# Fitting antibody loops to limonene-1,2-epoxide hydrolase

This site on limonene-1,2-epoxide hydrolase from Pseudomonadota posed a problem of mixed chemistry. Aromatic and aliphatic side chains formed a hydrophobic patch, while the neighbouring strands and loops offered charged residues, amides and exposed backbone. An antibody Fv had to cover the nonpolar surface while leaving the polar groups with partners, whether from protein or from water.

Target sequence: MSLIEAFNANDLDAITDHFTDTSVYHNIPMEAVTGAAAIREALNGFLGMSTAIDWVLVHIAEGEDGAVLTERVDRFEINGKWLELPVMGTFEVSGGKIQAWRDYFDLNQFQSQLA

Starting Fv: VH: QVQLVQSGAEVKKTGSSVKVSCKASGYDIDSTKMHWVRQAPGQALEWMGHFRFRKDEAKYNDKFKGRVTLTVDRSMSTAYMELSSLRSEDTAMYYCKTTYNNIDYWGQGTMVTVSS VL: DIVMTQSPDSLAVSLGERATINCKSSQSLLDYFVELDALTWYQQKPGQPPKLLIYWASIRASGVPDRFSGSGSGTDFTLTISSLQAEDVAVYYCQNMKGPPYTFGQGTKVEIK

A model of the two together, with the target as the first chain:
Amino acid sequence: MSLIEAFNANDLDAITDHFTDTSVYHNIPMEAVTGAAAIREALNGFLGMSTAIDWVLVHIAEGEDGAVLTERVDRFEINGKWLELPVMGTFEVSGGKIQAWRDYFDLNQFQSQLA
Amino acid sequence: QVQLVQSGAEVKKTGSSVKVSCKASGYDIDSTKMHWVRQAPGQALEWMGHFRFRKDEAKYNDKFKGRVTLTVDRSMSTAYMELSSLRSEDTAMYYCKTTYNNIDYWGQGTMVTVSS
Amino acid sequence: DIVMTQSPDSLAVSLGERATINCKSSQSLLDYFVELDALTWYQQKPGQPPKLLIYWASIRASGVPDRFSGSGSGTDFTLTISSLQAEDVAVYYCQNMKGPPYTFGQGTKVEIK
Repeated sequence: MSLIEAFNANDLDAITDHFTDTSVYHNIPMEAVTGAAAIREALNGFLGMSTAIDWVLVHIAEGEDGAVLTERVDRFEINGKWLELPVMGTFEVSGGKIQAWRDYFDLNQFQSQLA
Repeated sequence: QVQLVQSGAEVKKTGSSVKVSCKASGYDIDSTKMHWVRQAPGQALEWMGHFRFRKDEAKYNDKFKGRVTLTVDRSMSTAYMELSSLRSEDTAMYYCKTTYNNIDYWGQGTMVTVSS
Repeated sequence: DIVMTQSPDSLAVSLGERATINCKSSQSLLDYFVELDALTWYQQKPGQPPKLLIYWASIRASGVPDRFSGSGSGTDFTLTISSLQAEDVAVYYCQNMKGPPYTFGQGTKVEIK
């Protein structure tokens, strides 16, 4: 849960603390990013544009193998306008750290809100 | 109507400081950032830094590190850019700028002339 | 810091002809979250503040004529004026919006031939 709180606080250091040098972050429409440092860099651009972040957890479940499955609406305030992204995300957690994070979403739906 | 109104032209001596104001109106300033951009006569645009109102946080271009201070007065909806240790090459037009609902709004510009 | 390099420095084009301005960044401007390039184009006429033309590399700002278009991705970007008009005489700047710092190109002056 603390990852969503870190995003809602727009706290890049707190967000980065959830990952290790082998963690894989994958927005499915893009290429995967490996390692806490690279993940921090990937997140820094868009978080830097946001003036507020409000990620809303809709549903959460745990799979048979211990994976955490989420349905979210990730909301971002950019240039005075709130954008919303419906997302299905999967988290593989080990040792209190995220080892793999995959987010599934409609990229065109998100991009069209930037216009 | 979103509007950014800057303070008037300044003539300063080398070694002194200048503080340019930018009064914002017609929108929620906490939902945006205020950027400061300068342009020396006949030269390219140069980004100086920005201020995030909601986070009360400034970020600076390292070129100006130590000489630029960005502040706000939230009660007056006014952003300030202070440039210290002025040099002749700091002679420029100084702009504040924000983006709101995908529209760019620029202040009218403040000419700062630095002479020895 | 991301360095933005424009070419050419100046360009003379006949009325009604196509003007093409190039902008190259020293690093990719692709944003991971939105998979769009954080690149803006500005038009500036003498004595005026810059006017936003294009954002996210290809999205035309409100009120900008459709003869202006932006293209490119990654590190190579192009502003095209499909049919140059007299009012298009200006200096054009690209700006990196991936930053900070949000650096500008050196500008391209467009004139009528």

At the start, VL CDR1 lay against the hydrophobic patch, VL CDR2 met the target's C-terminal end, and the VH loops faced Gly48 to Ala52 and Glu77 to Gly80. Binder residues are marked VH or VL, and unmarked residues belong to the target. Numbering is sequential along each chain and follows no antibody scheme.

All structures and effects here were computed, with each outcome decided by how a predicted interface scored and none by an experiment. Each step was made on the best design so far, called the reference, and compared with it.

## The VL loops and the VH contact with Asn79

Step 1 combined VL Tyr32 to Glu in CDR1 with VL Ile59 to Val in CDR2. The pair ranked worse than the starting design and was dropped. The tyrosine had rested against Tyr25, Asn27, Met30, Val33 and Ala42, with hydrogen bonds to the backbone of Asn27 and Glu31. Glutamate only grazed Met30. VL Val59 still touched Ala115, and VL Leu36 and VL Trp56 gained interactions with Leu114. Trading a well-packed ring for a charged side chain was the likelier cause of the decline, although the substitutions were not tested separately.

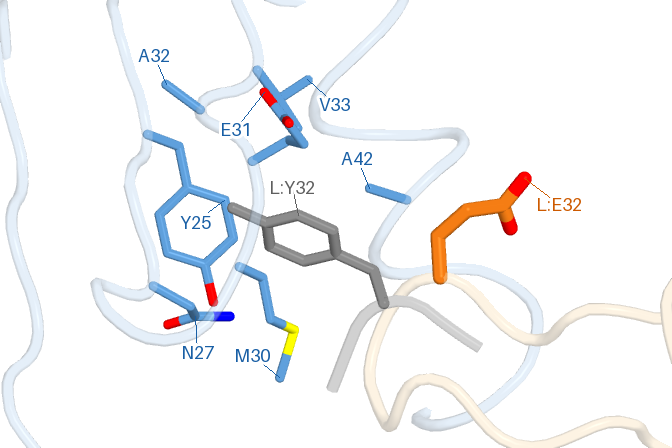
VL Tyr32 to Glu, with the old side chain in gray, the new one in orange, and target residues including Tyr25, Asn27 and Met30 in blue. Only one of the repeated predictions is pictured each time, with dashes for its possible hydrogen bonds; only those that persist from model to model count as bonds in the text.

In step 2, VH Thr99 to Ser in CDR3 scored level with the reference and was not kept. Both residues lay against Asn79, and VH Lys33 picked up a contact with Thr51. The methyl group that distinguishes threonine from serine apparently contributed little here.

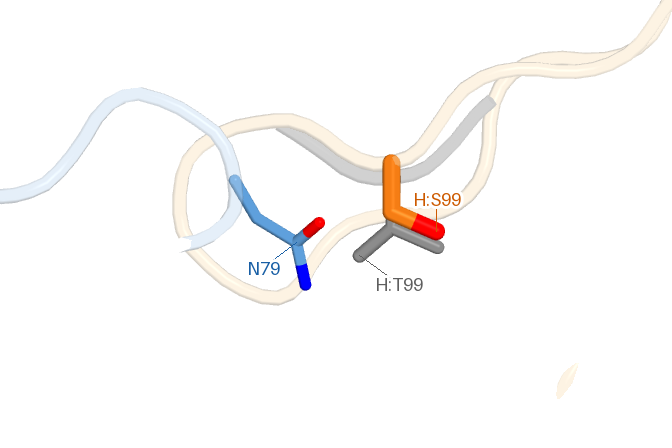
VH Thr99 to Ser beside Asn79.

Step 3 changed VL Phe33 to Met in CDR1. The calculation favored it, and it became the new reference. Methionine touched Leu43, Phe46 and Phe76 just as phenylalanine had, so the contacts alone did not explain the gain. A flexible, unbranched thioether may have settled among these hydrophobic side chains more easily than a rigid ring.

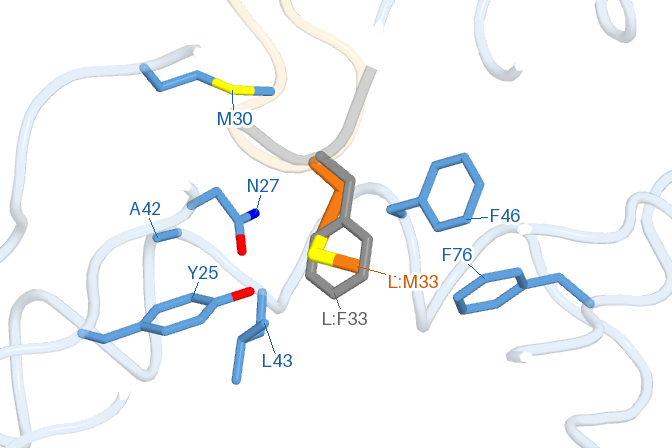
VL Phe33 to Met among target residues including Leu43, Phe46 and Phe76.

Step 4, VH Asp104 to Glu in CDR3, made no appreciable difference to the ranking, and aspartate stayed. Neither acid had a lasting contact with the target, so an extra methylene presumably had little to act on. Elsewhere, VH Ser31 gained packing against Gly80.

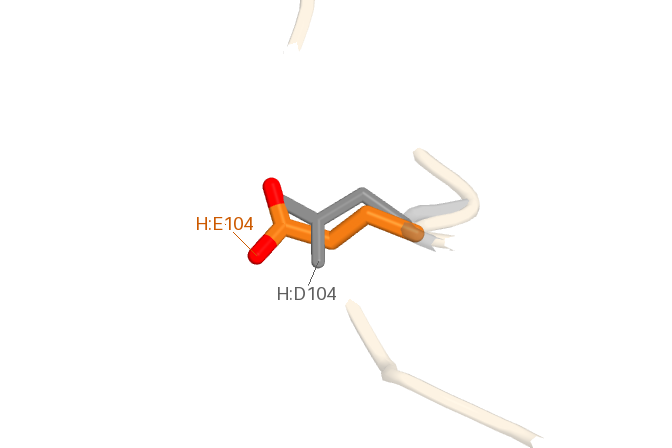
VH Asp104 to Glu, with no target residue near enough to be drawn.

## The C-terminal helix and the polar rim

VL Val34 to Trp, in CDR1, was step 5. It scored far below the reference and was discarded. Valine had nestled against Phe46, Phe110 and Leu114 while its backbone hydrogen-bonded to Gln111. Tryptophan kept that bond and touched Met49, Ile78, Leu83, Phe110, Gln111 and Leu114, but no longer Phe46. Its neighbours changed too: VL Asp31 lost its packing against Phe46, and VL Met33 left Phe76 and met Tyr25. The bulky indole probably displaced the loop, reaching more of the target at the expense of the fit around it.

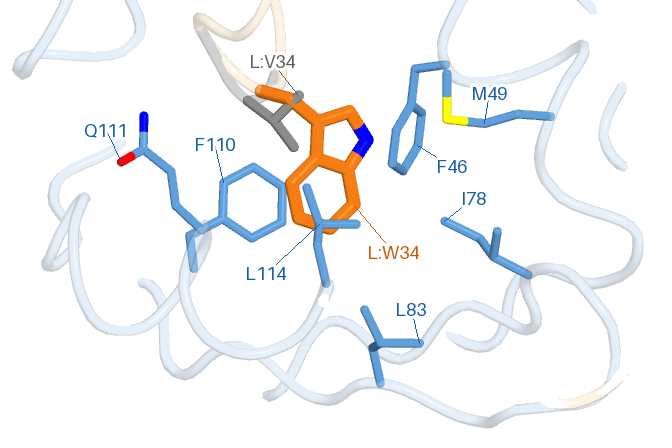
VL Val34 to Trp with Phe46, Met49, Phe110, Leu114 and nearby target residues.

Step 6 changed VH Lys55 to Gln in CDR2, which was expected neither to help nor to hurt, so lysine remained. A hydrogen bond to the backbone of Ala9 gave way to one with the backbone of Thr51. The exchange seemed roughly even, suggesting that the positive charge was dispensable.

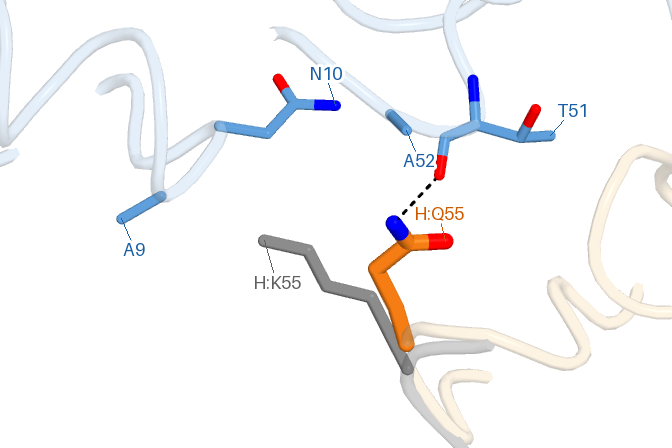
VH Lys55 to Gln near Ala9, Asn10, Thr51 and Ala52.

With VH Asn101 to His in CDR3, step 7 ranked alongside the reference and was not adopted. The main-chain hydrogen bond with Asn79 persisted. Histidine also bonded to the Gly80 backbone and leaned against Gly80 and Lys81. These additions brought no clear predicted benefit, perhaps because polar contacts on a surface loop largely replace interactions with water.

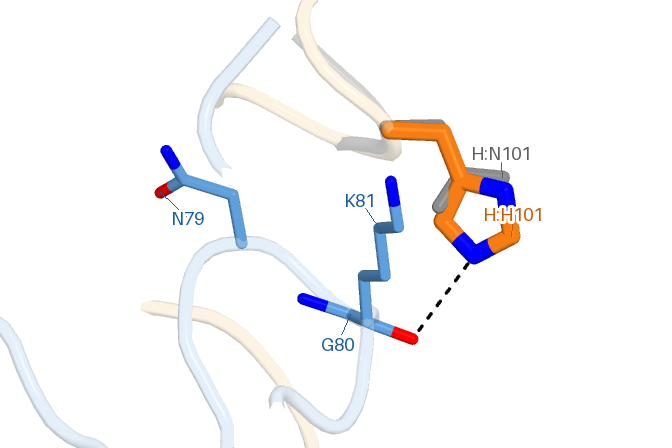
VH Asn101 to His beside Asn79, Gly80 and Lys81.

## Met30 and the hydrophobic patch

Step 8 changed VL Glu35 to Asn in CDR1. This substitution was expected to help and joined VL Met33 in the reference. Glutamate had lain against Met30 and Leu107, with a hydrogen bond from its backbone to Gln111. Asparagine retained only the Met30 contact, so added contacts could not account for the improvement. One plausible reading was that a carboxylate paid a desolvation cost beside these nonpolar side chains, and that a shorter, neutral amide paid less.

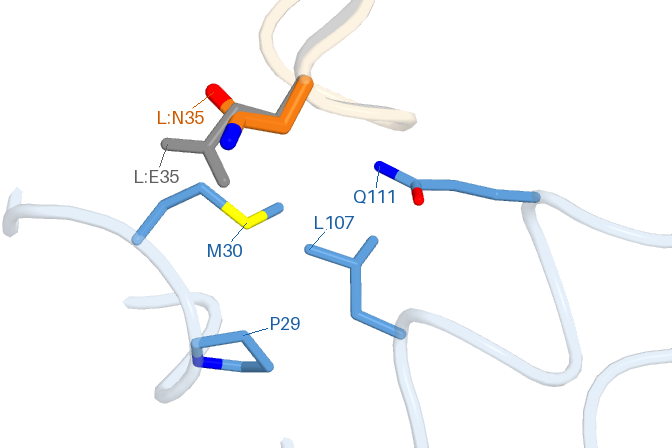
VL Glu35 to Asn with Pro29, Met30, Leu107 and Gln111.

Step 9 paired VH Ser31 to Leu with VL Met33 to Ile, each in its chain's CDR1. The calculation strongly disfavored the pair, and neither was carried forward. VH Leu31 preserved the serine's backbone hydrogen bonds to Thr51 and Gly80 and its packing against Glu77 and Gly80. VL Ile33 kept Phe46 and gained Phe110, but lost Leu43 and Phe76.

Farther away, VH Thr32 lost Asn79, VH Asn102 lost its bond to the Ala115 backbone, and VH Asp28 no longer sat near the like charge of Glu77. The contacts suggested that β-branched isoleucine could not reach where methionine had, though the VH leucine might also have disturbed the interface.

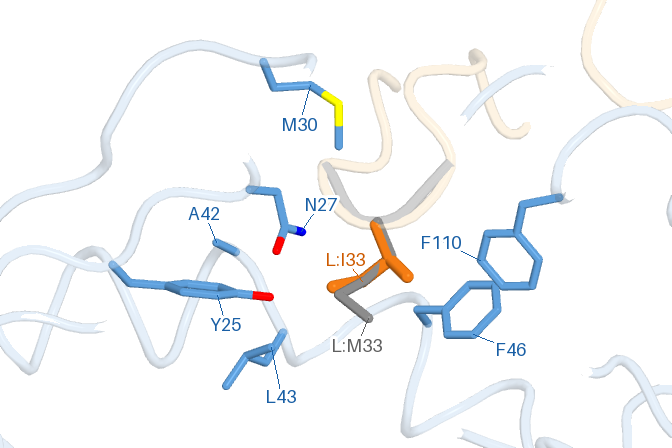
VL Met33 to Ile among target residues including Leu43, Phe46 and Phe110.

## The Asn79 loop and the Thr51 strand

In step 10, VH Asn101 to Asp left the ranking essentially unchanged, and the reference stood. Aspartate held the main-chain bond with Asn79 and touched Lys81, while the close approach of VH Asp28 to Glu77 disappeared. An acid beside a lysine might seem attractive, but the model showed only packing between them.

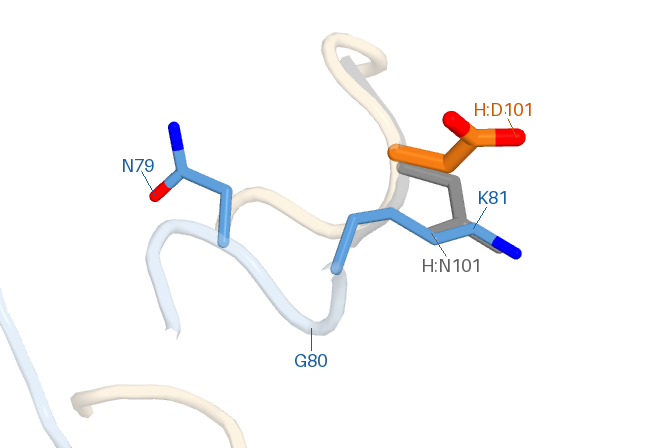
VH Asn101 to Asp next to Asn79, Gly80 and Lys81.

Step 11 introduced VH Arg52 to Leu in CDR2 together with VL Gly99 to Ile in CDR3. The design scored above the reference and replaced it, carrying both substitutions forward. Arginine had hydrogen-bonded to the Gly48 backbone, whereas leucine rested against Thr51. VH Lys33 also shifted its packing from Met49 to Thr51. VL Ile99 brushed Asn44 and Gly45, where glycine had made no persistent contact. Leucine may have covered Thr51 without the cost of desolvating a charge, or isoleucine may have stiffened its loop, but neither could be credited alone.

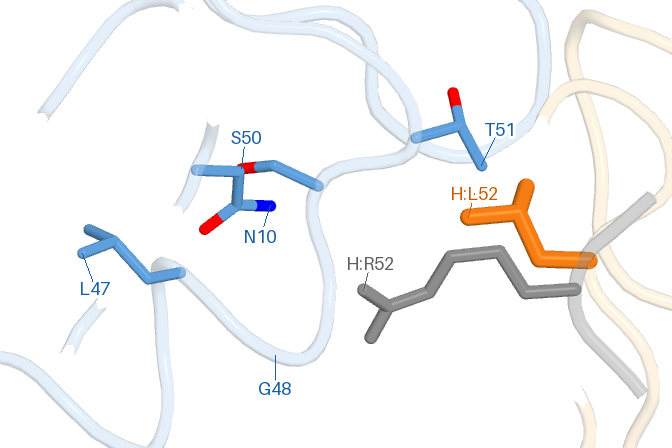
VH Arg52 to Leu near Gly48, Ser50 and Thr51.

Step 12, VH Asn101 to Val, was neutral in the calculation and was not retained. The main-chain bond with Asn79 survived again, although VH Asn102 and VL Ile59 lost interactions with Leu114. Histidine, aspartate and valine had now all performed much like asparagine, implying that this position worked mainly through its backbone.

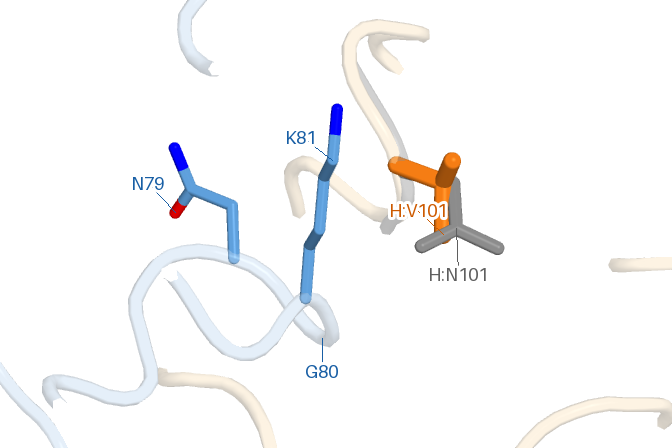
VH Asn101 to Val alongside Asn79, Gly80 and Lys81.

## The surface around Tyr25 and Met30

Step 13 changed VL Tyr32 to Val. It ranked far worse than the reference, which kept its tyrosine. Valine reached only Ala42, giving up Tyr25, Asn27, Met30 and Val33 along with the hydrogen bonds to the target backbone. VL Asp31 and VH Asn102 also lost their bonds to the backbone of Phe46 and Leu114, respectively, and VL Met33 traded Phe76 for Tyr25. A new contact between framework VL Tyr55 and Ala115 did not compensate. Hydrophobic character alone seemed insufficient: like glutamate earlier, valine lacked the broad ring and the hydroxyl at its tip.

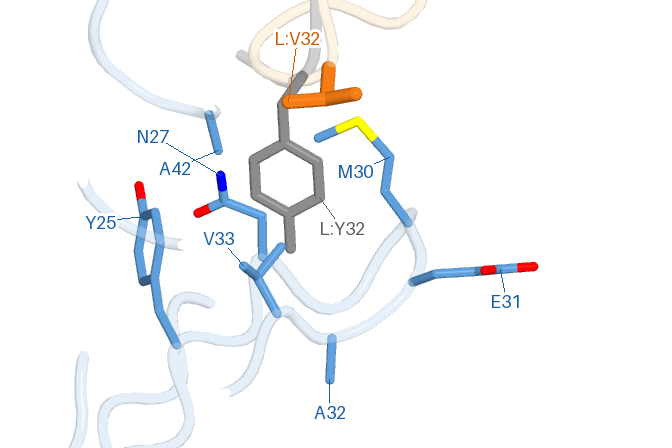
VL Tyr32 to Val with Tyr25, Asn27, Met30, Ala42 and neighbouring target residues.

Step 14 combined VH Leu52 to Arg with VL Asn35 to Glu, restoring the starting residues at both positions. Together they were expected to hurt, and the reference was unchanged. Arginine left Thr51 and recovered its bond to Gly48, while glutamate regained Leu107 and Gln111. VH Lys33 touched Met49 again, and VL Tyr55 and VL Ile59 lost interactions with Leu114. The result agreed with steps 8 and 11, but it did not isolate VH position 52, because the glutamate alone might have caused the drop.

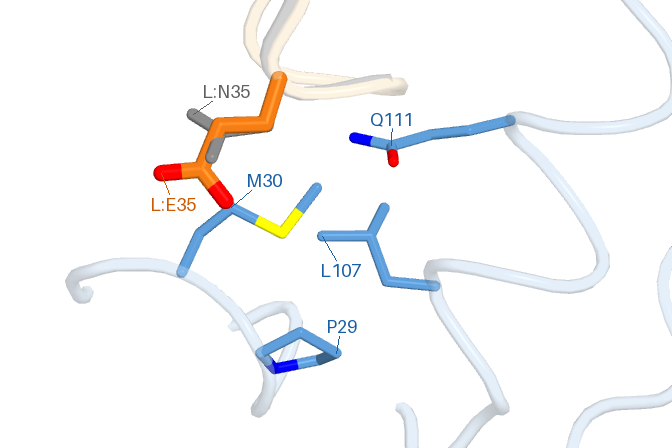
VL Asn35 to Glu near Pro29, Met30, Leu107 and Gln111.

## The VH periphery

In step 15, VH Lys55 to Tyr scored about the same as the reference and was set aside. The bond to the Ala9 backbone vanished, and the ring made only glancing contact with Asn8, Thr51 and Ala52. As with glutamine, the result suggested that little depended on this side chain.

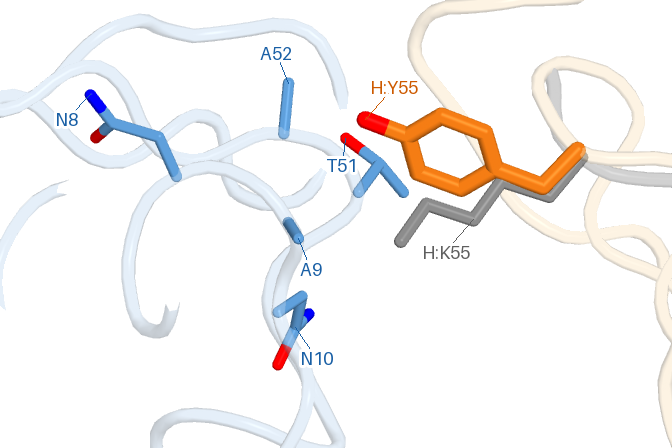
VH Lys55 to Tyr near Asn8, Ala9, Thr51 and Ala52.

Step 16 brought together VH Asp30 to Glu in CDR1 and VH Thr99 to Arg in CDR3. The calculation showed no clear preference, so neither was kept. Aspartate had skimmed Thr51 and Glu77, and glutamate skimmed only Glu77. Arginine lay against Asn79 as threonine and serine had, while VH Thr32 lost that contact and VL Tyr55 lost its bond to the Leu114 backbone. Both positions appeared tolerant, although opposing effects could have cancelled.

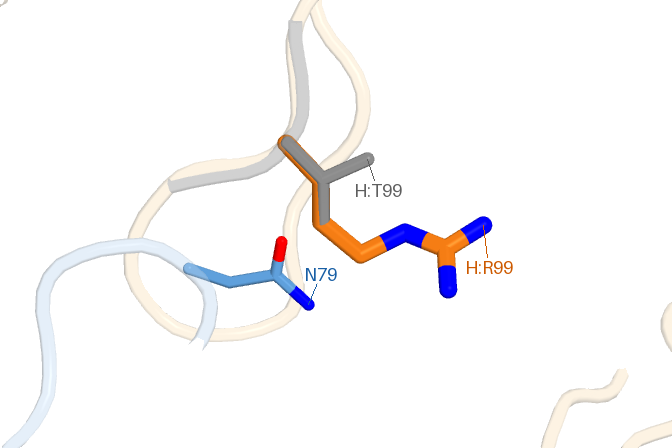
VH Thr99 to Arg beside Asn79.

## The whole interface

The best design was the one from step 11, carrying VH Arg52 to Leu, VL Phe33 to Met, VL Glu35 to Asn and VL Gly99 to Ile. It ranked far better than the start, and its interface was predicted with confidence.

Final Fv: VH: QVQLVQSGAEVKKTGSSVKVSCKASGYDIDSTKMHWVRQAPGQALEWMGHFLFRKDEAKYNDKFKGRVTLTVDRSMSTAYMELSSLRSEDTAMYYCKTTYNNIDYWGQGTMVTVSS VL: DIVMTQSPDSLAVSLGERATINCKSSQSLLDYMVNLDALTWYQQKPGQPPKLLIYWASIRASGVPDRFSGSGSGTDFTLTISSLQAEDVAVYYCQNMKIPPYTFGQGTKVEIK

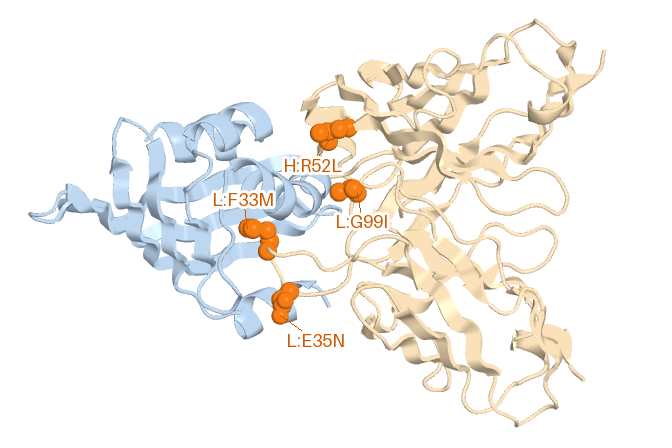
The final complex, with the target in pale blue, the binder in pale orange and the side chains that differ from the start as orange spheres.

The predictions favored a closely fitted VL CDR1 above all. VL position 32 did best with tyrosine, which combined broad packing with hydrogen bonds to the target backbone. VL position 33 preferred flexible methionine reaching Leu43, Phe46 and Phe76, and its Phe76 contact was missing in every large decline. Compact valine suited VL position 34, and neutral asparagine outranked glutamate at VL position 35. Leucine at VH position 52 and isoleucine at VL position 99 were favored as a pair.

On the polar side, the best design retained backbone hydrogen bonds from VH Ser31 and VH Asn101, plus a salt bridge from VH Arg54 to Glu77 whose importance was not tested. The side chains tried at VH positions 30, 55, 99, 101 and 104 made little difference. The calculations argued against replacing VL Tyr32 with a small or acidic residue, crowding VL position 34 or placing an acid at VL position 35, and less certainly against β-branching at VL position 33. They favored side chains that preserved the loop's seat on the hydrophobic patch over those that merely touched more of the target.